# Side-chain requirements for a nanobody against a tail assembly chaperone

The target was a tail assembly chaperone, or possibly one domain of it.

Target sequence: MATEIYKTKDIILSDGTVVEISPLKIKYLRKIMDSFENVKNAKGDLAAISALTECARICMEQFKPEIAVSVEVLEDSVSLDTIYDILDIGAGIKLKKDSEESVKDQAQKSGSTWEELDIAKLESEVFLLGIWKNYDELERSLALPELMSLLSQKRENDYDNKKFFAAIQGIDLDKNVKKTNAWEDMKARVFSKGQAKDSSDILALQGINAQQAGFGIGLGLDYEQVKS

The site combined two neighbouring surfaces. One was a hairpin running from Asp10 to Glu20, whose strands placed hydrophobic Ile12 and Val18 near these acidic ends. The other was a mostly helical stretch from Phe63 to Ile67. The binder was a nanobody (VHH) of 121 residues.

Starting sequence: QVQLQESGGGLVQPGGSLRLSCAASGFTFSDSLMSWVRQAPGEGREWVSSIKTNTGSTYYADSVKGRFTIARDNVKNTLYLLMDSLKSDDTAVYYCARQDLYSTYPGYDYWGQGTQVTVSS

Predicted structure:
């Protein structure tokens, strides 16, 4: 596993044993996504903390199932501070224990980037690499940071292939990367049915090879903002 | 054959100091989490301190932070617990315990016989 893509943390249990926490496999992250809504919808701080503890219990199903059999067993094994660490490292849920804001209010404002991601769409893009037999295998084998790292490299490779094919035809995509945005990509996509952009005959330059790079190249993907 | 043998316990006055040792054999000492766990009369086992023998990372229960120091010697395969500022509440049998960091076994796989520490005036 490429641990340089993400951070891990050792937690110490109440009996003094150690468990290494890493980002959840997507299979378990999906359970957290459902359960975290209960934190946002909790009525009162006690209910919110109880819902957070359930999220941590789900995380521990991956790391130490023996203490994940119930919330009560988990609470006997870890402190509240440790629960925050489990959620931070495992699920990317960053909450401050000594904040002026309540747990519920912090959950509503969560910095978790997976809440804004269409994970199914991202999985489909990575699935096209042909490595996994099905989505269940993919979700059991990848954590979200690994998915994002693969996606980032695939998009960069697709852009390099598009740049290579464009260079053969005398087009320099690099000079427009900074200026290329969704608007310019949208104009290029208007070429459906062979139609060229009105001021330049882009379809004459396009060729079938330029289409193989896909439509995402010019959007300027920023992988770092979703990593933690 | 795995062996963990504690020594260094005894009777000491409040505020005193002791050094416990645990001699280890029969397993790869450098692949371990080594721990001190204590048990006072009539009570359950209480974790005291742990050290990862490979990295030297240490962990302490809140009740002993600042007073106890855990250490290891990977050449002698020996775990130590330096106990300072001892209180009557520290009276217990102290056990040495090992977790294999590379095993799926869910807890301590080996325990010593224990050494008695008594803090009384």
């Amino acid at each position: 596993m490429a641990t340089e893509i993400y951070k891990t943390k050792d937690i110490i249990l109440s009996d003094g044993t150690v468990v290494e926490i890493s980002p959840l496999k997507i299979k378990y992250l999906r359970k957290i996504m459902d359960s975290f809504e209960n934190v946002k919808n909790a009525k009162g701080d006690l209910a919110a903390i109880s819902a957070l503890t359930e999220c941590a219990r789900i995380c521990m199903e991956q790391f130490k199932p023996e203490i994940a059999v119930s919330v009560e067993v988990l609470e006997d094994s870890v402190s509240l501070d440790t629960i925050y660490d489990i959620l931070d490292i495992g699920a990317g849920i960053k909450l401050k224990k000594d904040s002026e804001e309540s747990v519920k209010d912090q959950a509503q404002k969560s910095g978790s980037t997976w809440e804004e991601l269409d994970i199914a769409k991202l999985e489909s893009e990575v699935f096209l690499l042909g490595i996994w037999k099905n989505y269940d295998e993919l979700e059991r084998s990848l954590a979200l940071p690994e998915l994002m790292s693969l996606l980032s490299q695939k998009r960069e490779n697709d852009y390099d292939n598009k740049k290579f094919f464009a260079a053969i035809q005398g087009i320099d995509l690099d000079k427009n990367v900074k200026k290329t945005n969704a608007w310019e990509d949208m104009k290029a996509r208007v070429f459906s049915k062979g139609q060229a952009k009105d001021s330049s005959d882009i379809l004459a330059l396009q060729g079938i090879n330029a289409q193989q790079a896909g439509f995402g190249i010019g959007l300027g993907l920023d992988y770092e903002q979703v990593k933690s | 054959q795995v062996q963990l043998q504690e020594s260094g316990g005894g009777l000491v006055q409040p505020g005193g100091s002791l050094r416990l040792s645990c001699a280890a054999s029969g397993f790869t000492f450098s692949d371990s989490l080594m721990s001190w766990v204590r048990q006072a009369p009539g009570e359950g086992r209480e974790w005291v301190s742990s050290i990862k023998t490979n990295t030297g990372s240490t962990y302490y229960a809140d009740s002993v932070k600042g007073r106890f120091t855990i250490a290891r010697d990977n050449v002698k395969n020996t775990l130590y617990l330096l106990m300072d500022s001892l209180k009557s509440d520290d009276t217990a049998v102290y056990y040495c315990a090992r977790q294999d960091l590379y095993s799926t076994y869910p807890g301590y796989d080996y325990w010593g016989q224990g050494t008695q520490v008594t803090v009384s005036s």

Numbering ran sequentially along each chain and followed no antibody scheme. Every structure and every effect on binding described here came from computation rather than experiment. Each step applied one or more swaps to the incumbent, the best design up to that point, and was judged against it.

## CDR2 and the face of the hairpin

The first swap, Ser50Ile in CDR2, was predicted to strengthen binding. Serine had hydrogen-bonded to the backbone of target Gly16, whereas isoleucine lay against Ile12, Gly16 and Val18. Covering this nonpolar patch was probably worth more than the lost bond.

The pose also shifted. Binder Tyr59 gained a hydrogen bond to target Asp10, binder Gln99 bonded to the Gly16 backbone, and binder Tyr105 met Glu66. In exchange, binder Leu33 and Tyr108 left target Thr17, and Tyr108 lost its bond to Gly16. Ile50 was carried forward.

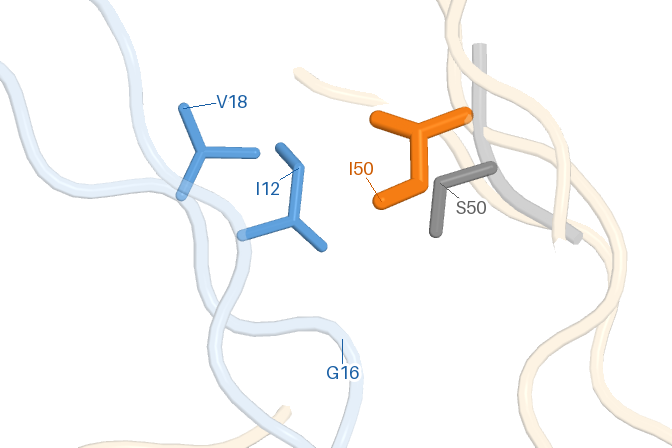
Ser50Ile is shown with the old side chain in gray, the new one in orange, and target Ile12, Gly16 and Val18 in blue. These views use one predicted model apiece and draw its polar contacts as dashes; the text goes by what most predictions agree on, which may be fewer bonds.

Lys52Arg/Ser57Thr, also in CDR2, scored above the incumbent. Lys52 had formed a salt bridge with target Asp10, and arginine, with its broad guanidinium group, paired with both Asp10 and Glu20. Neither residue at position 57 kept a lasting contact with the target. Arginine was thus the likelier contributor, although this step did not separate the swaps. Both were kept.

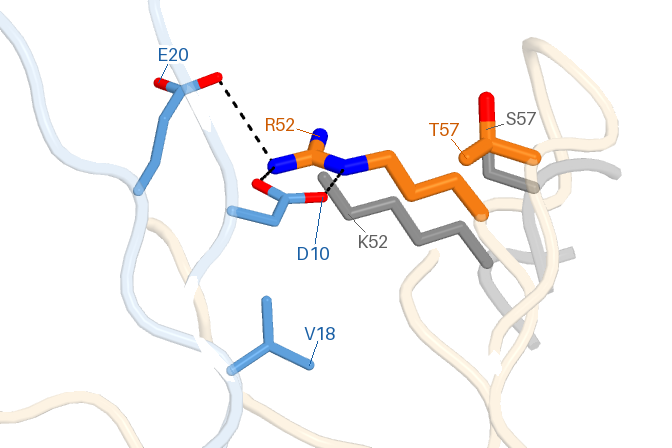
Lys52Arg/Ser57Thr is shown with target Asp10, Val18 and Glu20.

## CDR3 and the helical stretch

In CDR3, Thr104Pro was computed to be favorable. Threonine had only grazed target Phe63 and Pro65, while proline rested on Pro65. The backbones of binder Leu101 and Ser103 gained hydrogen bonds to target Lys64, and binder Pro106 lost its own backbone bond to Lys64 but gained contact with Thr17. Because proline restricts the backbone, it may have settled the loop into a better-fitting shape. Pro104 joined the incumbent.

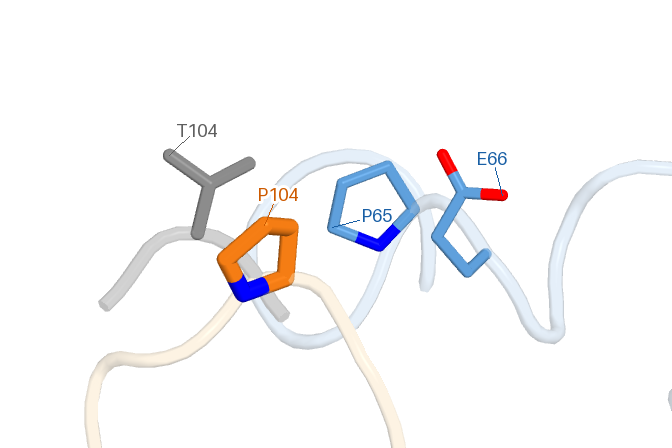
Thr104Pro is shown near target Pro65 and Glu66, with the old binder overlaid on the new pose.

Tyr102Asp left predicted binding about unchanged. This CDR3 tyrosine had lain at the fringe of target Glu20 and Lys64, and aspartate merely brushed Lys64, forming no salt bridge despite its complementary charge. Neither side chain appeared to contribute much, and Tyr102 stayed.

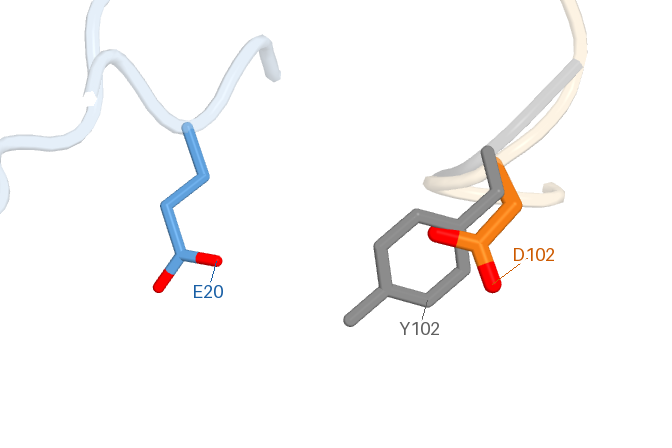
Tyr102Asp is shown beside target Glu20.

## Contacts around target Gly16, Thr17 and Val18

With Leu33Asp in CDR1, the nanobody was expected to be a much weaker binder. Leucine had leaned on target Val18, and the variant could not be placed reliably on the target. A carboxylate is costly to bury against valine, and the acidic hairpin may also have repelled it. The incumbent was retained.

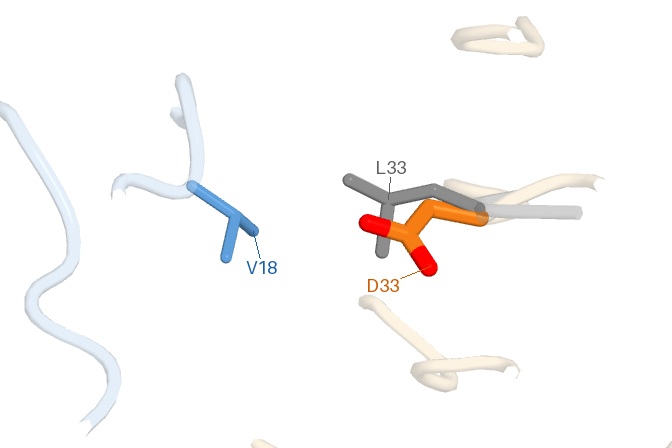
Leu33Asp is shown with target Val18, the variant overlaid on the earlier design's pose.

Gln99Arg in CDR3 was predicted to weaken binding greatly and was dropped. Glutamine had hydrogen-bonded to the backbone of target Gly16 and Val18 while lying against Thr17. No dependable binding mode emerged with arginine. An amide can both donate and accept hydrogen bonds, which suits an exposed strand edge, and the longer, donor-only arginine side chain probably could not match that fit.

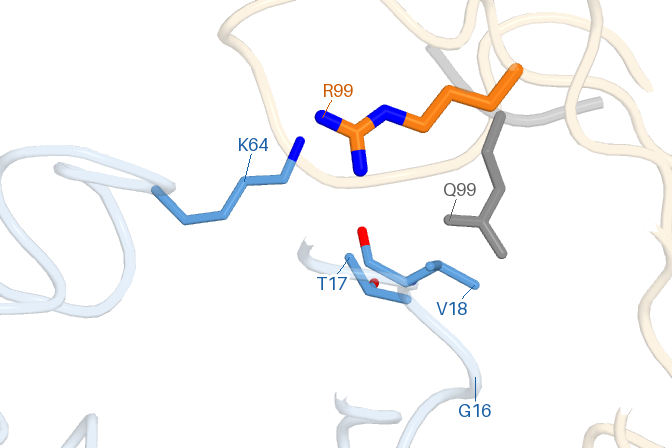
Gln99Arg is overlaid on the earlier design's pose, with target Gly16, Thr17, Val18 and Lys64.

Ile50Ser/Thr57Ser, which restored the starting serines at these CDR2 positions, scored far below the incumbent and was set aside. The variant's position on the target was uncertain. Since Thr57 had made no stable contact, the likelier cause was the loss of isoleucine's cover over target Ile12, Gly16 and Val18.

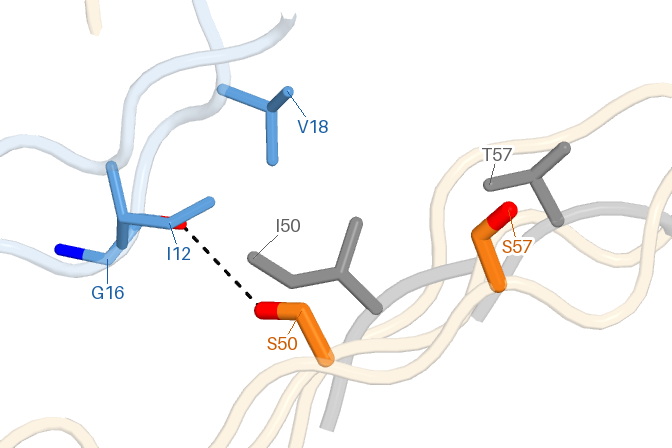
Ile50Ser/Thr57Ser is shown with target Ile12, Gly16 and Val18.

## CDR3 and CDR2 across the site

The CDR3 pair Tyr102Trp/Gly107Tyr was computed to be highly unfavorable and was not kept. It yielded no trustworthy model of the complex. Tyr102 had been peripheral, but Gly107 had come close enough to hydrogen-bond to target Thr17 through its backbone. An aromatic ring probably lacked room there, although a contribution from the tryptophan could not be excluded.

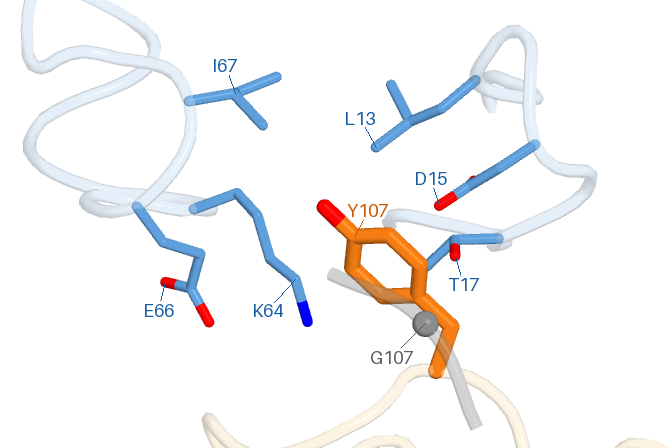
Gly107Tyr is shown among target Leu13, Asp15, Thr17, Lys64, Glu66 and Ile67.

Ser103Gln in CDR3 scored about level with the incumbent. Both residues bonded to target Lys64 through the binder's main chain, which plausibly explained why a longer polar side chain made little difference. Ser103 remained.

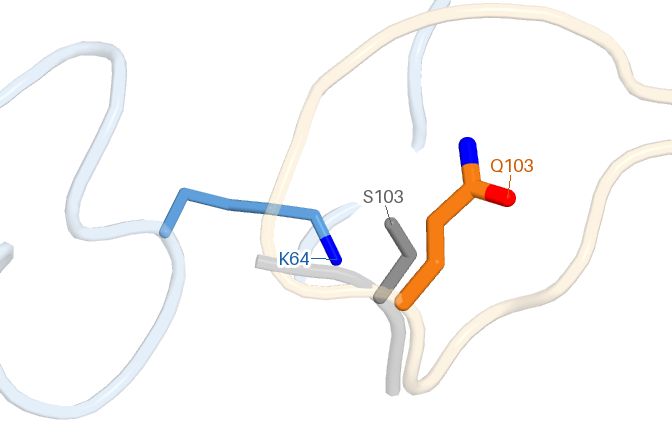
Ser103Gln is shown beside target Lys64.

Ile50Glu/Asp100Glu, spanning CDR2 and CDR3, was expected to hurt severely and was discarded. The variant had no well-defined placement. Asp100 had only skirted target Lys64, and its replacement was conservative. Glu50, by contrast, brought a negative charge to the nonpolar patch that isoleucine had covered, making it the more probable, though unproven, cause.

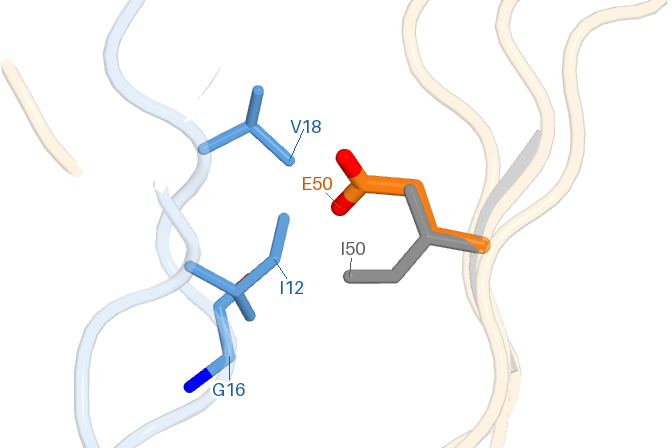
Ile50Glu is overlaid on the earlier design's pose, with target Ile12, Gly16 and Val18.

## CDR3 between the hairpin turn and the helix

Tyr108Thr was predicted to weaken binding sharply. Tyrosine had hydrogen-bonded to the backbone of target Asp15 and lain over Gly16, whose lack of a side chain lets a ring approach closely. Threonine, presumably too short, held no lasting contact. Binder Arg52 also lost its salt bridge to Glu20, and binder Leu101 lost its contacts with Val18 and Lys64, suggesting that the tyrosine steadied the wider interface. Tyr108 was retained.

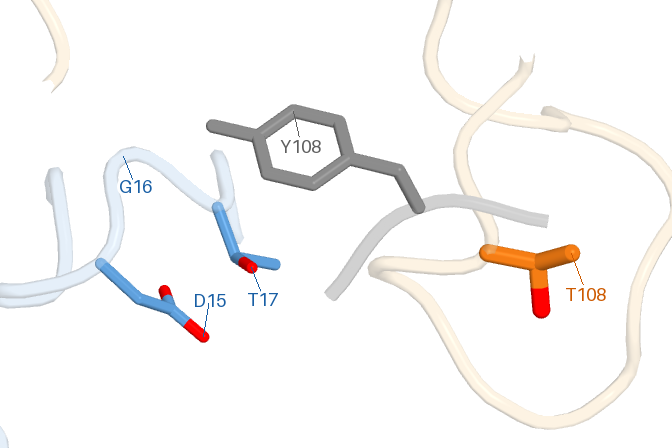
Tyr108Thr is shown with target Asp15, Gly16 and Thr17.

Pro104Arg was computed to be roughly neutral. Arginine preserved the contact with target Pro65 and added a salt bridge to Glu66, whose benefit may have been offset by solvent exposure or greater flexibility. Contact with Pro65, which both residues made more fully than threonine, may therefore have mattered as much as proline's rigidity. The incumbent kept Pro104.

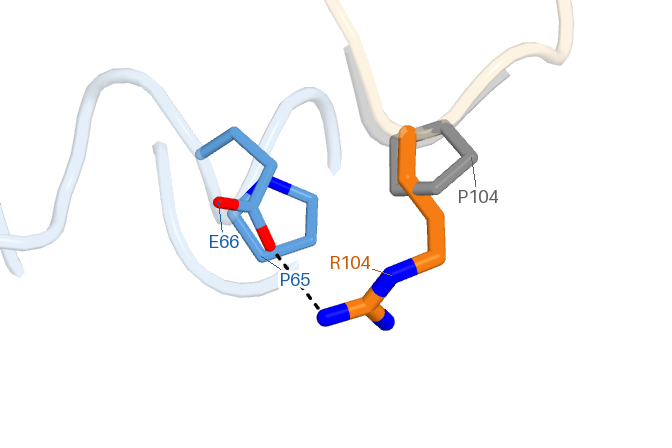
Pro104Arg is shown with target Pro65 and Glu66.

Gly107His scored far below the incumbent and was not adopted. Glycine's backbone hydrogen bond to target Thr17 gave way to a glancing contact. Binder Tyr105, Pro106 and Tyr108 gained interactions with target Pro65, Lys64 and Gly16, respectively, but binder Arg52 lost Glu20 and binder Leu101 lost Val18 and Lys64. This single swap supported the inference that bulk at position 107 forced the loop into a poorer arrangement.

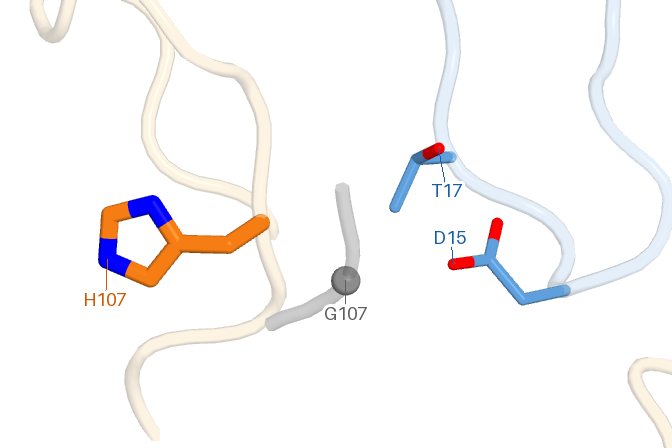
Gly107His is shown beside target Asp15 and Thr17.

## Hairpin and helix contacts across the CDRs

Leu33Gln/Tyr108Arg was expected to give a far weaker binder and was not carried forward. No reliable complex was obtained. The swaps removed both the leucine on target Val18 and the aromatic ring at Asp15 and Gly16. Each position had already proved sensitive on its own, so either change could have been responsible.

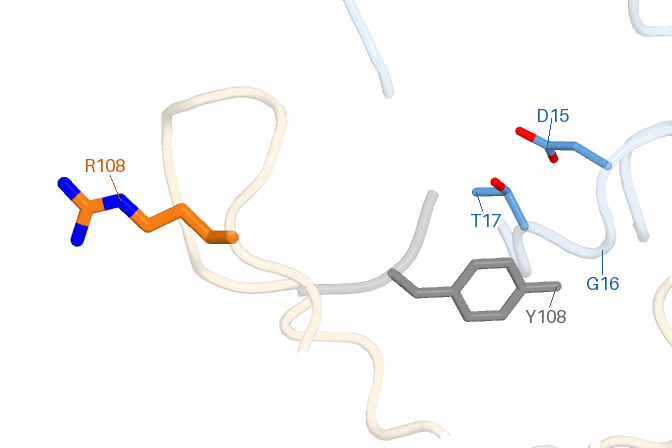
Tyr108Arg is overlaid on the earlier design's pose, with target Asp15, Gly16 and Thr17.

Gln99Met/Ser103Asp was computed to be strongly unfavorable, and the incumbent stood. The binding geometry was unresolved. Methionine resembles glutamine in size but cannot reproduce its hydrogen bonds to the backbone of target Gly16 and Val18. That loss seemed the likelier explanation, since position 103 had tolerated glutamine, although aspartate was never tested there alone.

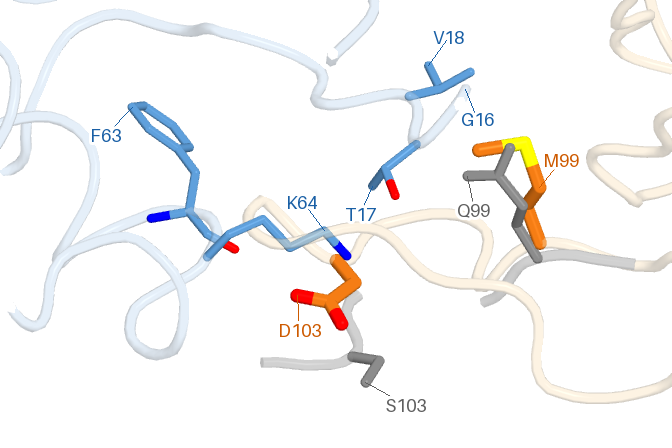
Gln99Met/Ser103Asp is overlaid on the earlier design's pose, with target Gly16, Thr17, Val18, Phe63 and Lys64.

Ile50Ser/Tyr105Thr was predicted to weaken binding greatly and was rejected. The variant lacked both the isoleucine on the hairpin face and the ring against target Glu66, and it could not be positioned with confidence. The result matched the other steps that removed Ile50, but the share due to Thr105 remained unknown.

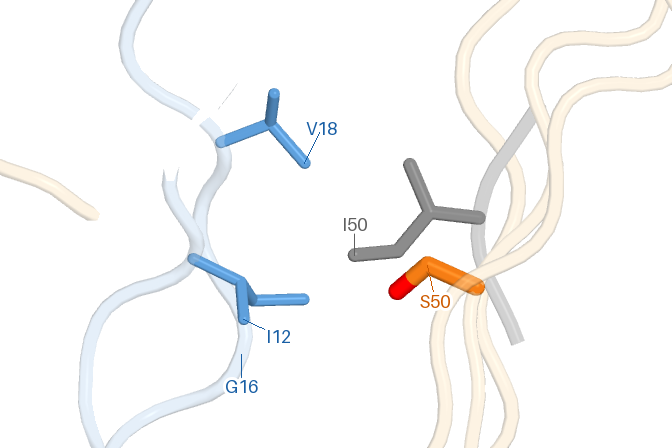
Ile50Ser is shown with target Ile12, Gly16 and Val18.

Tyr105Phe in CDR3 was expected neither to help nor to hurt appreciably. Phenylalanine rested against target Glu66 as tyrosine had, implying that the hydroxyl was dispensable. Tyr105 stayed in place.

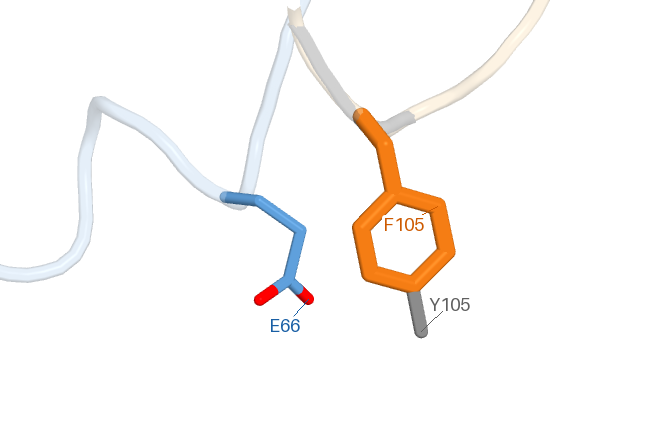
Tyr105Phe is shown beside target Glu66.

## The interface as a whole

The best design carried Ser50Ile/Lys52Arg/Ser57Thr/Thr104Pro. It scored far above the starting nanobody, and its interface was predicted with confidence.

Final sequence: QVQLQESGGGLVQPGGSLRLSCAASGFTFSDSLMSWVRQAPGEGREWVSIIRTNTGTTYYADSVKGRFTIARDNVKNTLYLLMDSLKSDDTAVYYCARQDLYSPYPGYDYWGQGTQVTVSS

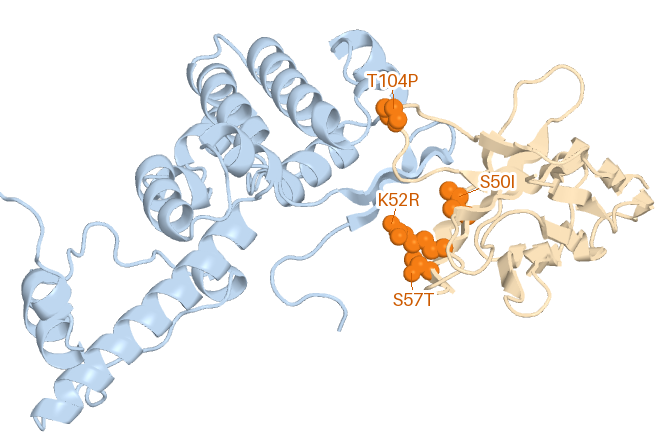
The whole final complex is shown with the target in pale blue, the binder in pale orange, and the side chains that differ from the start as orange spheres.

The predictions favored a binder that covered the hairpin with nonpolar side chains: Ile50 on target Ile12, Gly16 and Val18, and Leu33 on Val18. Binder Trp47, Tyr59 and Leu101 extended this cover but were never varied. The preferred polar partners were a glutamine amide at position 99 for the strand backbone, a tyrosine at 108 for the turn and, probably, an arginine at 52 spanning target Asp10 and Glu20.

Along the helical stretch, the predictions were more permissive. Binder position 104 accepted proline or arginine against target Pro65, position 105 accepted tyrosine or phenylalanine, and positions 102 and 103 each tolerated the single swap tried. The changes to avoid, according to the models, lay at the hairpin: small polar or acidic residues at binder positions 33 and 50, loss of the amide at 99, a bulky replacement for Gly107, and removal of the tyrosine at 108.